Binder mutations against a Rothia VRR-NUC domain-containing protein

The binder covered a largely hydrophobic strand surface on the target, a VRR-NUC domain-containing protein from Rothia, along with neighbouring loops and helix edges. It was a 94-residue minibinder with four helices. All structures and effects on binding here were computed, and none was measured.

Target sequence: MNRTPLEKDVEKYLSKQCIKRRWLSYKFLSSETGVPDRIVILPGGEVWFLEIKRARGGRVSARQKHVINKLTTIGANVAVLYGHEGVTQWLAERDRS

Starting binder: EDEDEDEDEDEEEFTFPGYSHEEMNQYMQEAMEEAEEENGGGGSLAVKILQLAKLIAVFVTAAKKNPENAPEFYRAARSLYKVKLVLIPLLLQQ

Predicted starting complex, target first:
Amino acid sequence: MNRTPLEKDVEKYLSKQCIKRRWLSYKFLSSETGVPDRIVILPGGEVWFLEIKRARGGRVSARQKHVINKLTTIGANVAVLYGHEGVTQWLAERDRS
Amino acid sequence: EDEDEDEDEDEEEFTFPGYSHEEMNQYMQEAMEEAEEENGGGGSLAVKILQLAKLIAVFVTAAKKNPENAPEFYRAARSLYKVKLVLIPLLLQQ
Repeated sequence: MNRTPLEKDVEKYLSKQCIKRRWLSYKFLSSETGVPDRIVILPGGEVWFLEIKRARGGRVSARQKHVINKLTTIGANVAVLYGHEGVTQWLAERDRS
Repeated sequence: EDEDEDEDEDEEEFTFPGYSHEEMNQYMQEAMEEAEEENGGGGSLAVKILQLAKLIAVFVTAAKKNPENAPEFYRAARSLYKVKLVLIPLLLQQ
């Protein structure tokens, strides 16, 4: 059975990867608002709203889905990233060849 | 414990042009904390909206101080503003 890193471990991994790339990364205060709780800002001014979840057992609530859908509809960059693998895949998509 | 651990020697490479990564992180951290204090703490939707407003101000200020790279800062500010506009109606429906 695989050990599942904690959500905070995944967030730390994302933060280190952002520092390495010269991206800004900040966390909103936690709450039950449904708003993604991390903001990443890339060079060029591209802003991403990210919800970080554990690889196993991470769940997106109905409120989170509702808010994410509204943000996606207006064209905001929003994603839910599961585990280190989710973060790594998202990073690869941003690191366009 | 050594000065090699104090800061990366390339810390200006971690930032948008005209600011070090540390400076931008500090401004954003202060904006987040200030919004929390003004709204009595917590992670309410009102606090998040105020946090977005203060982050927008950080990027507008950065744009004014670094006109050469202002488009990047304004792009970030506009993206944050669009999200704030979505959240305001949600707050009003509480």

Each mutant was made from the running best, initially the starting binder, and compared with it.

Mutant 1. L45Q+E72K+L87I changed binder residues that lay against target Thr33, Gly44 and Val35, respectively. With these mutations, predicted affinity fell, and they were dropped. Each replacement kept its partner, so the contacts did not explain the decline.

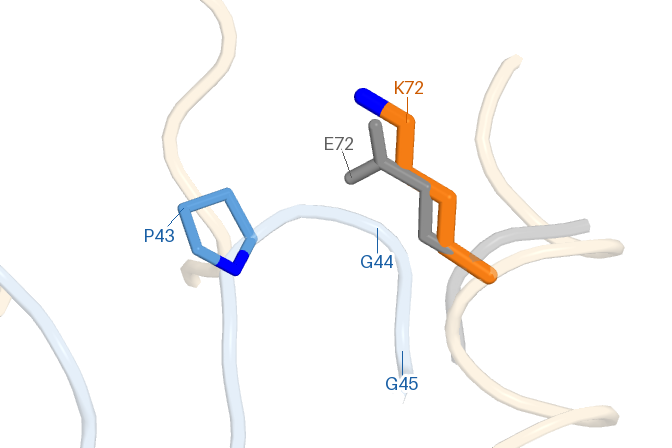
E72K by target Pro43, Gly44 and Gly45, with the old side chain gray, the new one orange and the target blue, as in all close-ups. Dashes in these pictures mark polar contacts in a single prediction; only those that persist from model to model count as bonds in the text.

Mutant 2. M28I replaced a helix 2 methionine resting on target Leu24, Tyr26 and Ile41. Modelled affinity roughly matched the running best, which stayed in place. The shorter, branched isoleucine no longer reached Ile41 but held Leu24 and Tyr26, which apparently sufficed.

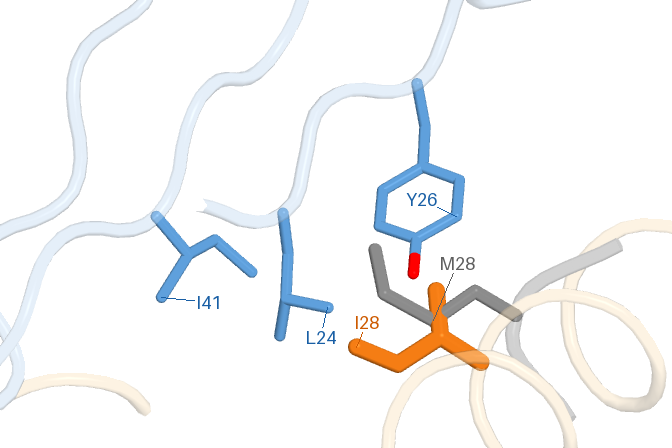
M28I with target Leu24, Tyr26 and Ile41.

Mutant 3. F59L+A76H altered binder Phe59, which packed against target Leu24 and Ile41, and binder Ala76, which shared a backbone hydrogen bond with target Gly45. Predicted binding went down sharply, and the pair was discarded. Leu59 only grazed target Gly45 and Val47, while His76 touched Gly45 and Glu46 without the backbone bond. Losing the aromatic ring, crowding the glycine loop, or both could have been responsible.

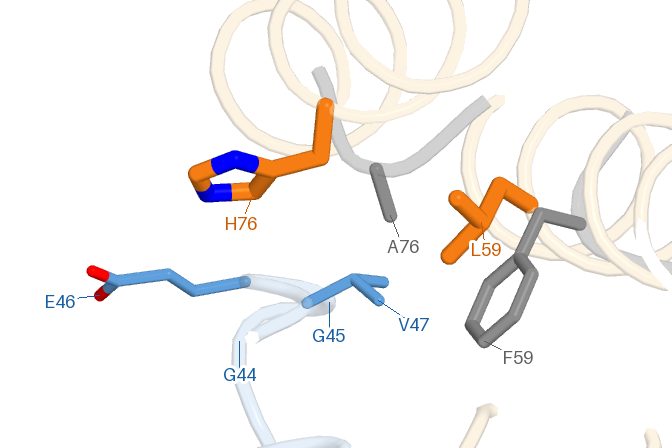
A76H and F59L near target Gly44, Gly45, Glu46 and Val47, with the old binder laid onto the new pose.

Mutant 4. N25M+V86K+L90M involved binder Asn25, hydrogen-bonded to target Tyr26; binder Val86, against target Lys70, Leu71 and Ile74; and binder Leu90, against Lys70. The computed consequence was a gain in binding, and this became the running best. Met25 settled on target Leu24 and Ser25, and Met90 stayed on Lys70. Lys86 kept all three partners despite the like charge of Lys70, perhaps because its long hydrocarbon stem could substitute for valine. No mutation could be credited alone.

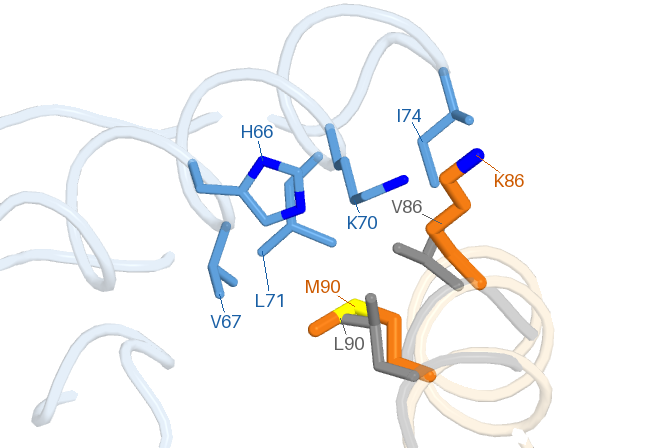
V86K and L90M with target His66, Val67, Lys70, Leu71 and Ile74.

Mutant 5. H21Y replaced a helix 2 histidine that touched target Arg22 and hydrogen-bonded to the Trp23 backbone. Engineered into the running best, it tightened predicted binding and was carried forward. Tyr21 lay against target Arg22 and Leu24 without that hydrogen bond, suggesting that a larger aromatic surface was worth more here.

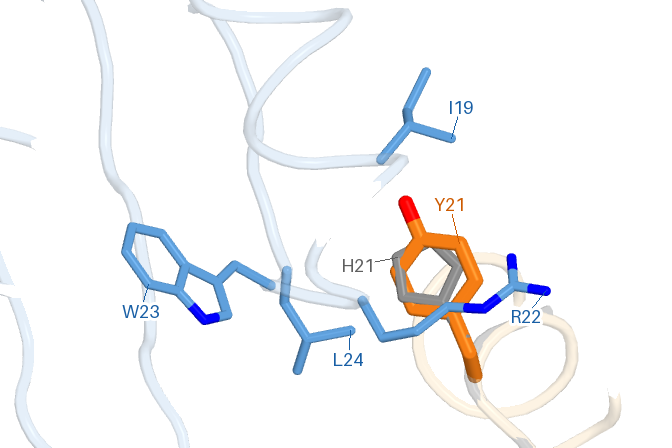
H21Y with target Ile19, Arg22, Trp23 and Leu24.

Mutant 6. E13D+M32I+G43P changed binder Glu13, which just brushed target Arg22; binder Met32, on target Tyr26 and Phe28; and binder Gly43, whose backbone hydrogen-bonded to target Ser31. Expected affinity fell steeply, and the set was dropped. Asp13 and Pro43 had no lasting contacts, and Ile32 retained only Tyr26. Hydrogen bonds from binder Glu36 to Tyr26 and binder Lys48 to Ser31 also disappeared. A shorter side chain at 32 or a stiffer loop at 43 may have unsettled this region.

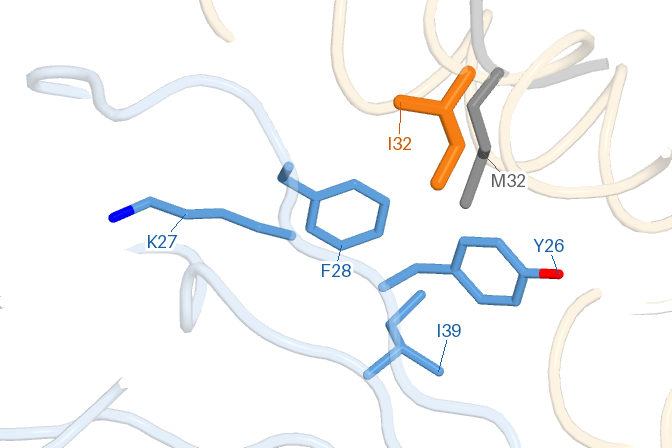
M32I with target Tyr26, Lys27, Phe28 and Ile39.

Mutant 7. R75S removed a helix 4 arginine that hydrogen-bonded to the target Gly44 backbone and rested on Gly45. Predicted affinity was about level with the running best, so the arginine stayed. Ser75 hardly reached either glycine, implying that those contacts contributed little.

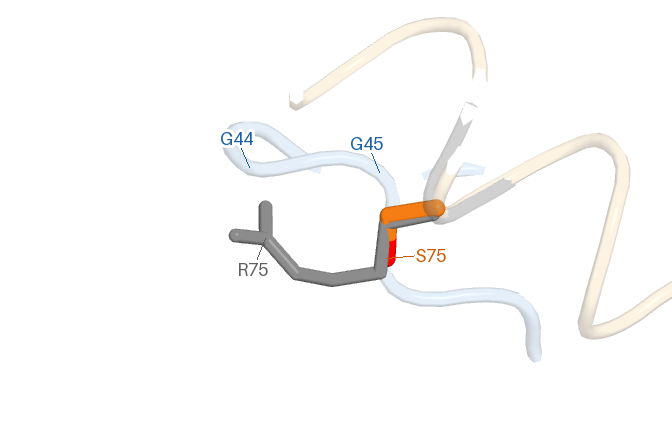
R75S with target Gly44 and Gly45.

Mutant 8. M24K+A76I+L87D altered binder Met24, on target Leu24; binder Ala76, backbone-bonded to target Gly45; and binder Leu87, on target Val35. Modelled binding went far down, and the mutations were discarded. The binder could not be placed reliably, leaving its new contacts unknown. Charges at two hydrophobic contacts and a branched side chain against the glycine loop were all plausible causes.

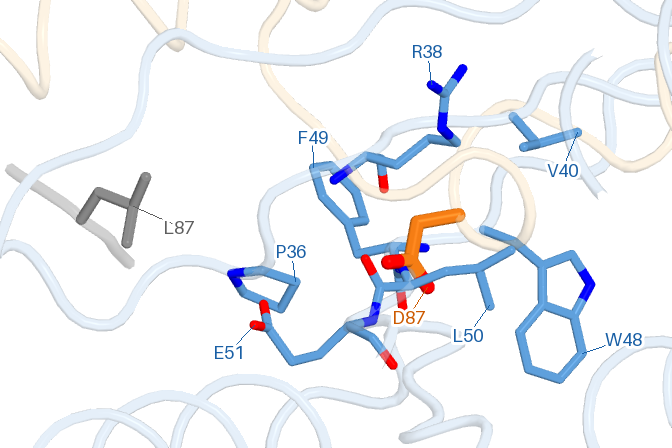
L87D, with the mutant laid onto the earlier pose, near target Pro36, Arg38, Val40, Trp48, Phe49, Leu50 and Glu51.

Mutant 9. D10N neutralized a helix 1 aspartate that had no persistent target contact. It made essentially no difference to predicted complex formation and was not kept. Asn10 was equally unengaged, consistent with a position outside the interface.

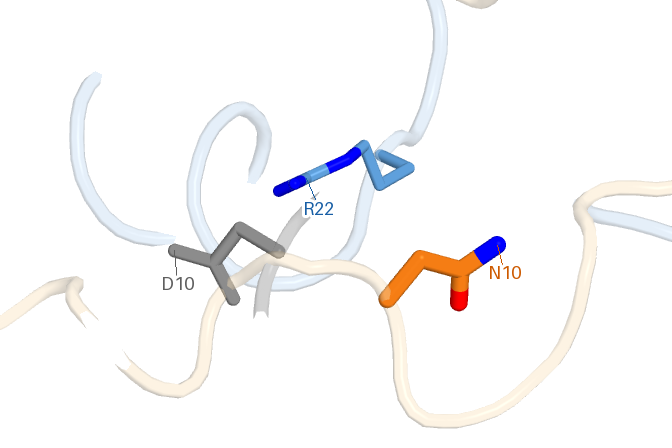
D10N with target Arg22.

Mutant 10. Y21W enlarged the binder ring lying on target Arg22 and Leu24. It roughly preserved computed binding, and tyrosine was retained. Trp21 contacted target Ile19 and Arg22 and hydrogen-bonded to the Trp23 backbone, but left Leu24. Either large aromatic seemed to serve, through somewhat different contacts.

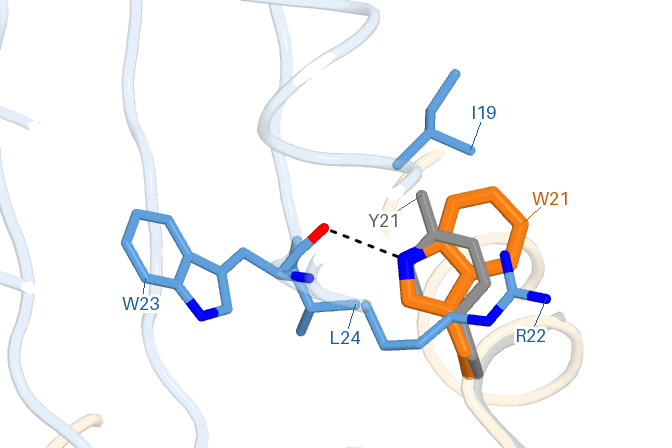
Y21W with target Ile19, Arg22, Trp23 and Leu24.

Mutant 11. S44P replaced a binder loop serine that skimmed target Thr33. Predicted affinity stayed about where it was, as did the running best. Pro44 packed against target Ser31 and Thr33, while binder Glu36 lost its hydrogen bond to target Tyr26. These changes may have offset each other, or both been minor.

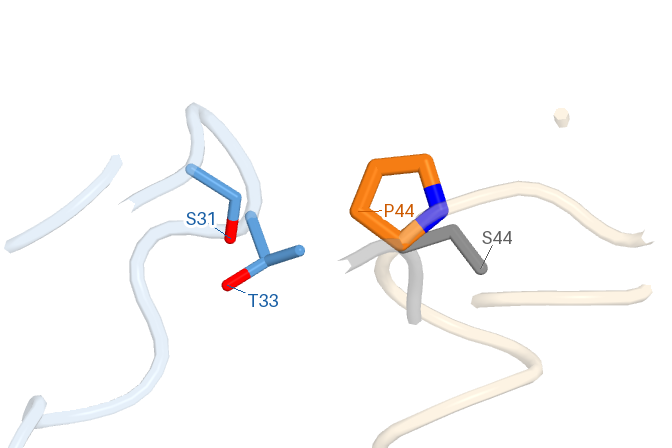
S44P with target Ser31 and Thr33.

Mutant 12. F14E+P17M changed two residues in the loop before binder helix 2, neither in steady contact with the target. Modelled affinity increased, making this the running best. Glu14 remained unengaged, but Met17 lay across target Pro43, Gly44 and Gly45. Binder Phe16 exchanged Gly45 for target Leu42 and Pro43, and binder Tyr21 gained a hydrogen bond to the target Trp23 backbone. Better coverage of the glycine loop was a likely reason, although the mutations were not tested separately.

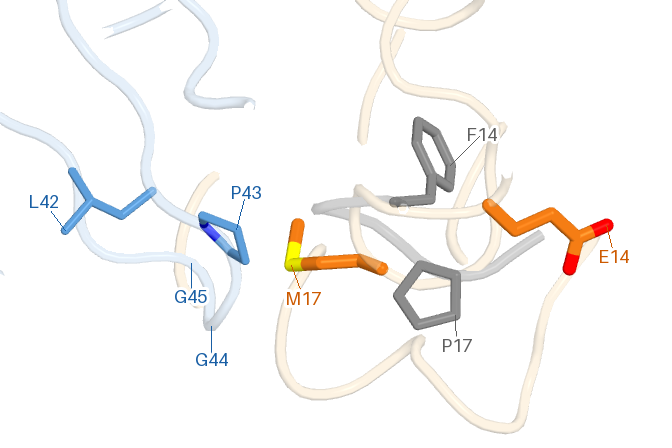
P17M and F14E with target Leu42, Pro43, Gly44 and Gly45.

Mutant 13. T15Q+K48M+K82M altered binder Thr15, which had no stable partner; binder Lys48, on target Phe28 and Val35 and hydrogen-bonded to Ser31; and binder Lys82, hydrogen-bonded to the target Ile74 backbone. Predicted binding more or less stayed put, and the set was not adopted. Gln15 remained free, Met48 held Phe28 and Val35, and Met82 rested on Ile74. Both hydrogen bonds went, as did the one from binder Gly43 to Ser31, suggesting that nonpolar packing was enough here.

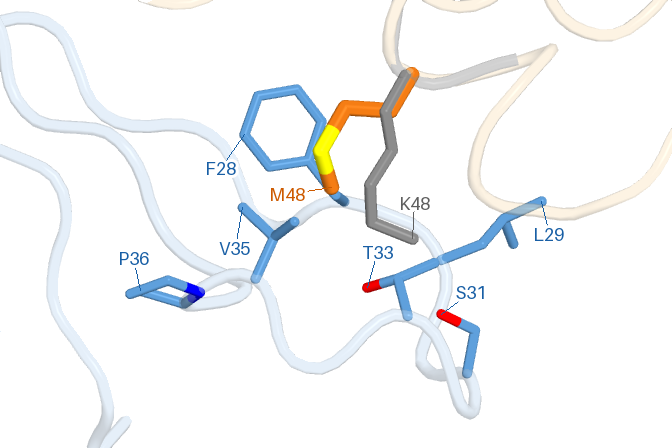
K48M with target Phe28, Leu29, Ser31, Thr33, Val35 and Pro36.

Mutant 14. Y21E+M32Q replaced binder Tyr21, which covered target Arg22, Trp23 and Leu24, and binder Met32, on target Tyr26 and Phe28. The computed result was a large loss of binding, and the pair was dropped. Glu21 made only glancing contacts, with no salt bridge to Arg22, and Gln32 kept only Tyr26. Polar side chains probably covered these surfaces poorly, though the cost could not be divided between them.

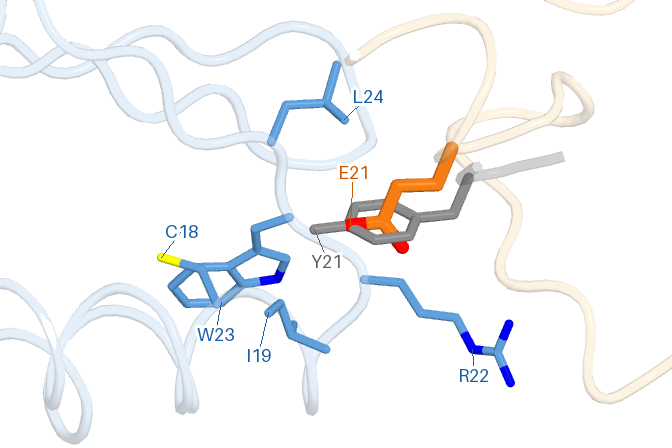
Y21E with target Cys18, Ile19, Arg22, Trp23 and Leu24.

Mutant 15. M32Q+F59Y again changed the binder methionine on target Tyr26 and Phe28, now with binder Phe59, which lay on target Leu24 and Ile41. The pair greatly loosened predicted binding and was discarded. Gln32 touched target Tyr26 and Leu29 and hydrogen-bonded to the Lys27 backbone, but left Phe28. Tyr59 kept only Ile41, its hydroxyl perhaps ill-suited to the nonpolar patch. Every substitution at binder position 32 had lost Phe28 and accompanied a steep predicted decline, though always alongside other mutations.

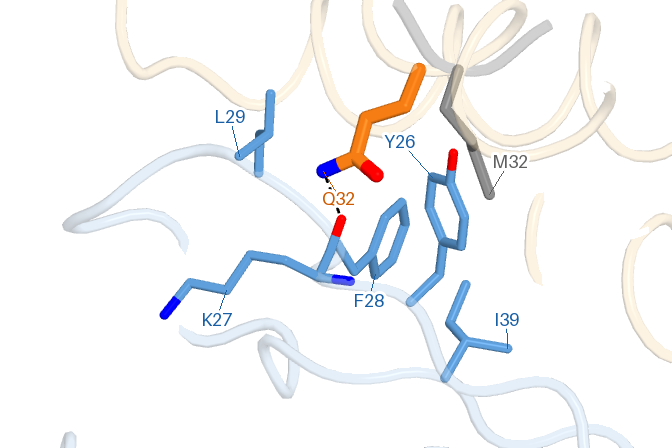
M32Q with target Tyr26, Lys27, Phe28, Leu29 and Ile39.

Mutant 16. F16L+L45G+A76V changed binder Phe16, on target Leu24, Ile41, Leu42 and Pro43; binder Leu45, lightly touching target Thr33 and Val35; and binder Ala76, backbone-bonded to target Gly45. Expected affinity fell, and the running best stood. Leu16 held only Leu24 and Pro43, and the new glycine grazed Thr33. Val76 contacted target Ile41, Gly45 and Val47 without the backbone bond, while binder Met17 left both target glycines. A poorer fit around that loop was the likely cause.

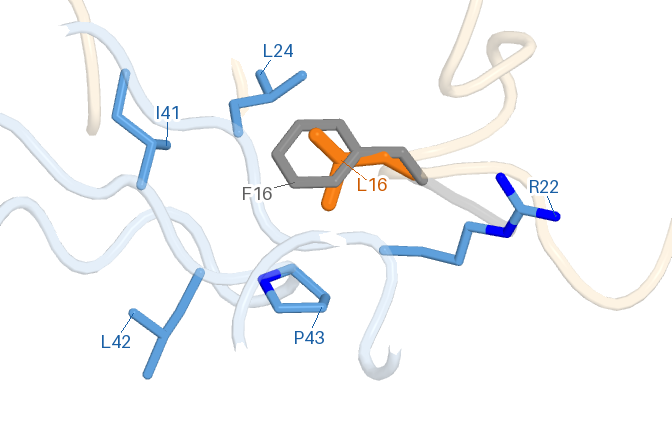
F16L with target Arg22, Leu24, Ile41, Leu42 and Pro43.

Mutant 17. F16L+S44K+L80I altered the same binder phenylalanine, along with binder Ser44, at the fringe of target Thr33, and binder Leu80, on target Val47. Predicted affinity decreased, and the set was dropped. Lys44 reached target Ser31, Ile80 added target Ile39, and binder Lys48 formed a salt bridge with target Asp37. However, Leu16 had no lasting contact and binder Met17 left the glycine loop, suggesting that the ring at 16 had held its neighbour in place.

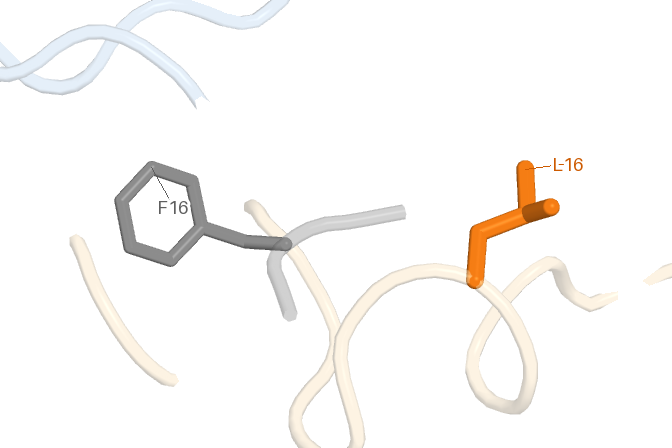
F16L, with the old binder laid onto the new pose and no target residue close enough to be drawn.

Mutant 18. F16K+E72N+R75Q changed binder Phe16, on its hydrophobic patch; binder Glu72, on target Gly44; and binder Arg75, hydrogen-bonded to the Gly44 backbone. Modelled binding went down sharply, and the mutations were discarded. Asn72 added a hydrogen bond to the target Pro43 backbone, and Gln75 touched only target Gly45. Lys16 found no steady partner, and binder Met17 again left both glycines. Since R75S alone had changed little, a charge replacing the Phe16 ring was the leading suspect.

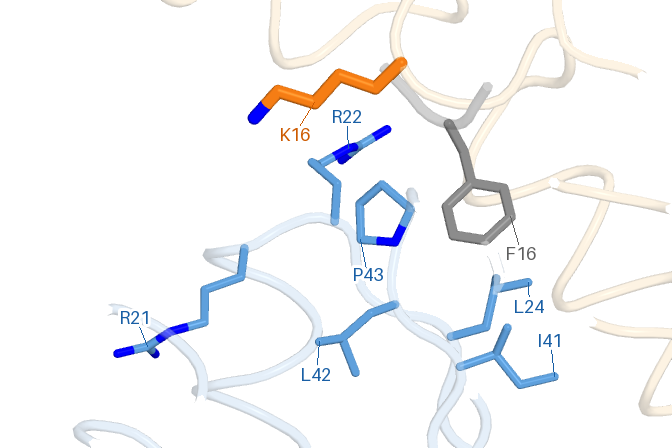
F16K with target Arg21, Arg22, Leu24, Ile41, Leu42 and Pro43.

The overall best was mutant 12, carrying F14E+P17M+H21Y+N25M+V86K+L90M. It was predicted to bind far better than the starting binder, with a confidently modelled interface.

Final binder: EDEDEDEDEDEEEETFMGYSYEEMMQYMQEAMEEAEEENGGGGSLAVKILQLAKLIAVFVTAAKKNPENAPEFYRAARSLYKVKLKLIPMLLQQ

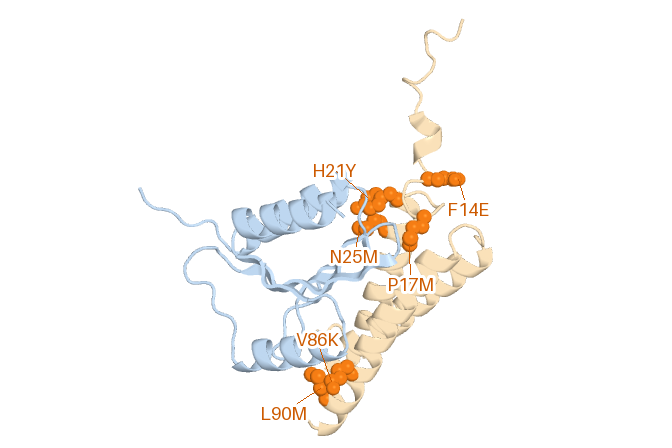
The whole final complex, with the target pale blue, the binder pale orange and the side chains that differ from the start as orange spheres.

The predictions favored broad nonpolar coverage of target Leu24, Ile41 and their surroundings, supplied by binder Phe16, Phe59 and methionines at 24, 25 and 28, with isoleucine tolerated at 28. They favored a large aromatic at binder position 21, where tyrosine gave the only gain traced to a single mutation, and methionine at 32, spanning target Tyr26 and Phe28. At the target's Pro43–Gly45 loop, the preferred arrangement was binder Met17 lying across it and a small Ala76 allowing a backbone hydrogen bond. Binder Val83, Lys86, Leu87 and Met90 completed the interface on target Phe49, Val35 and the helix bearing Leu71.

The predictions argued against replacing binder Phe16, Met32 or Phe59, enlarging Ala76, or putting charges at 21, 24 or 87, although all of that evidence came from combined mutations. Side-chain hydrogen bonds from binder positions 48, 75 and 82 appeared dispensable, and new polar contacts did not rescue mutants that had lost hydrophobic packing.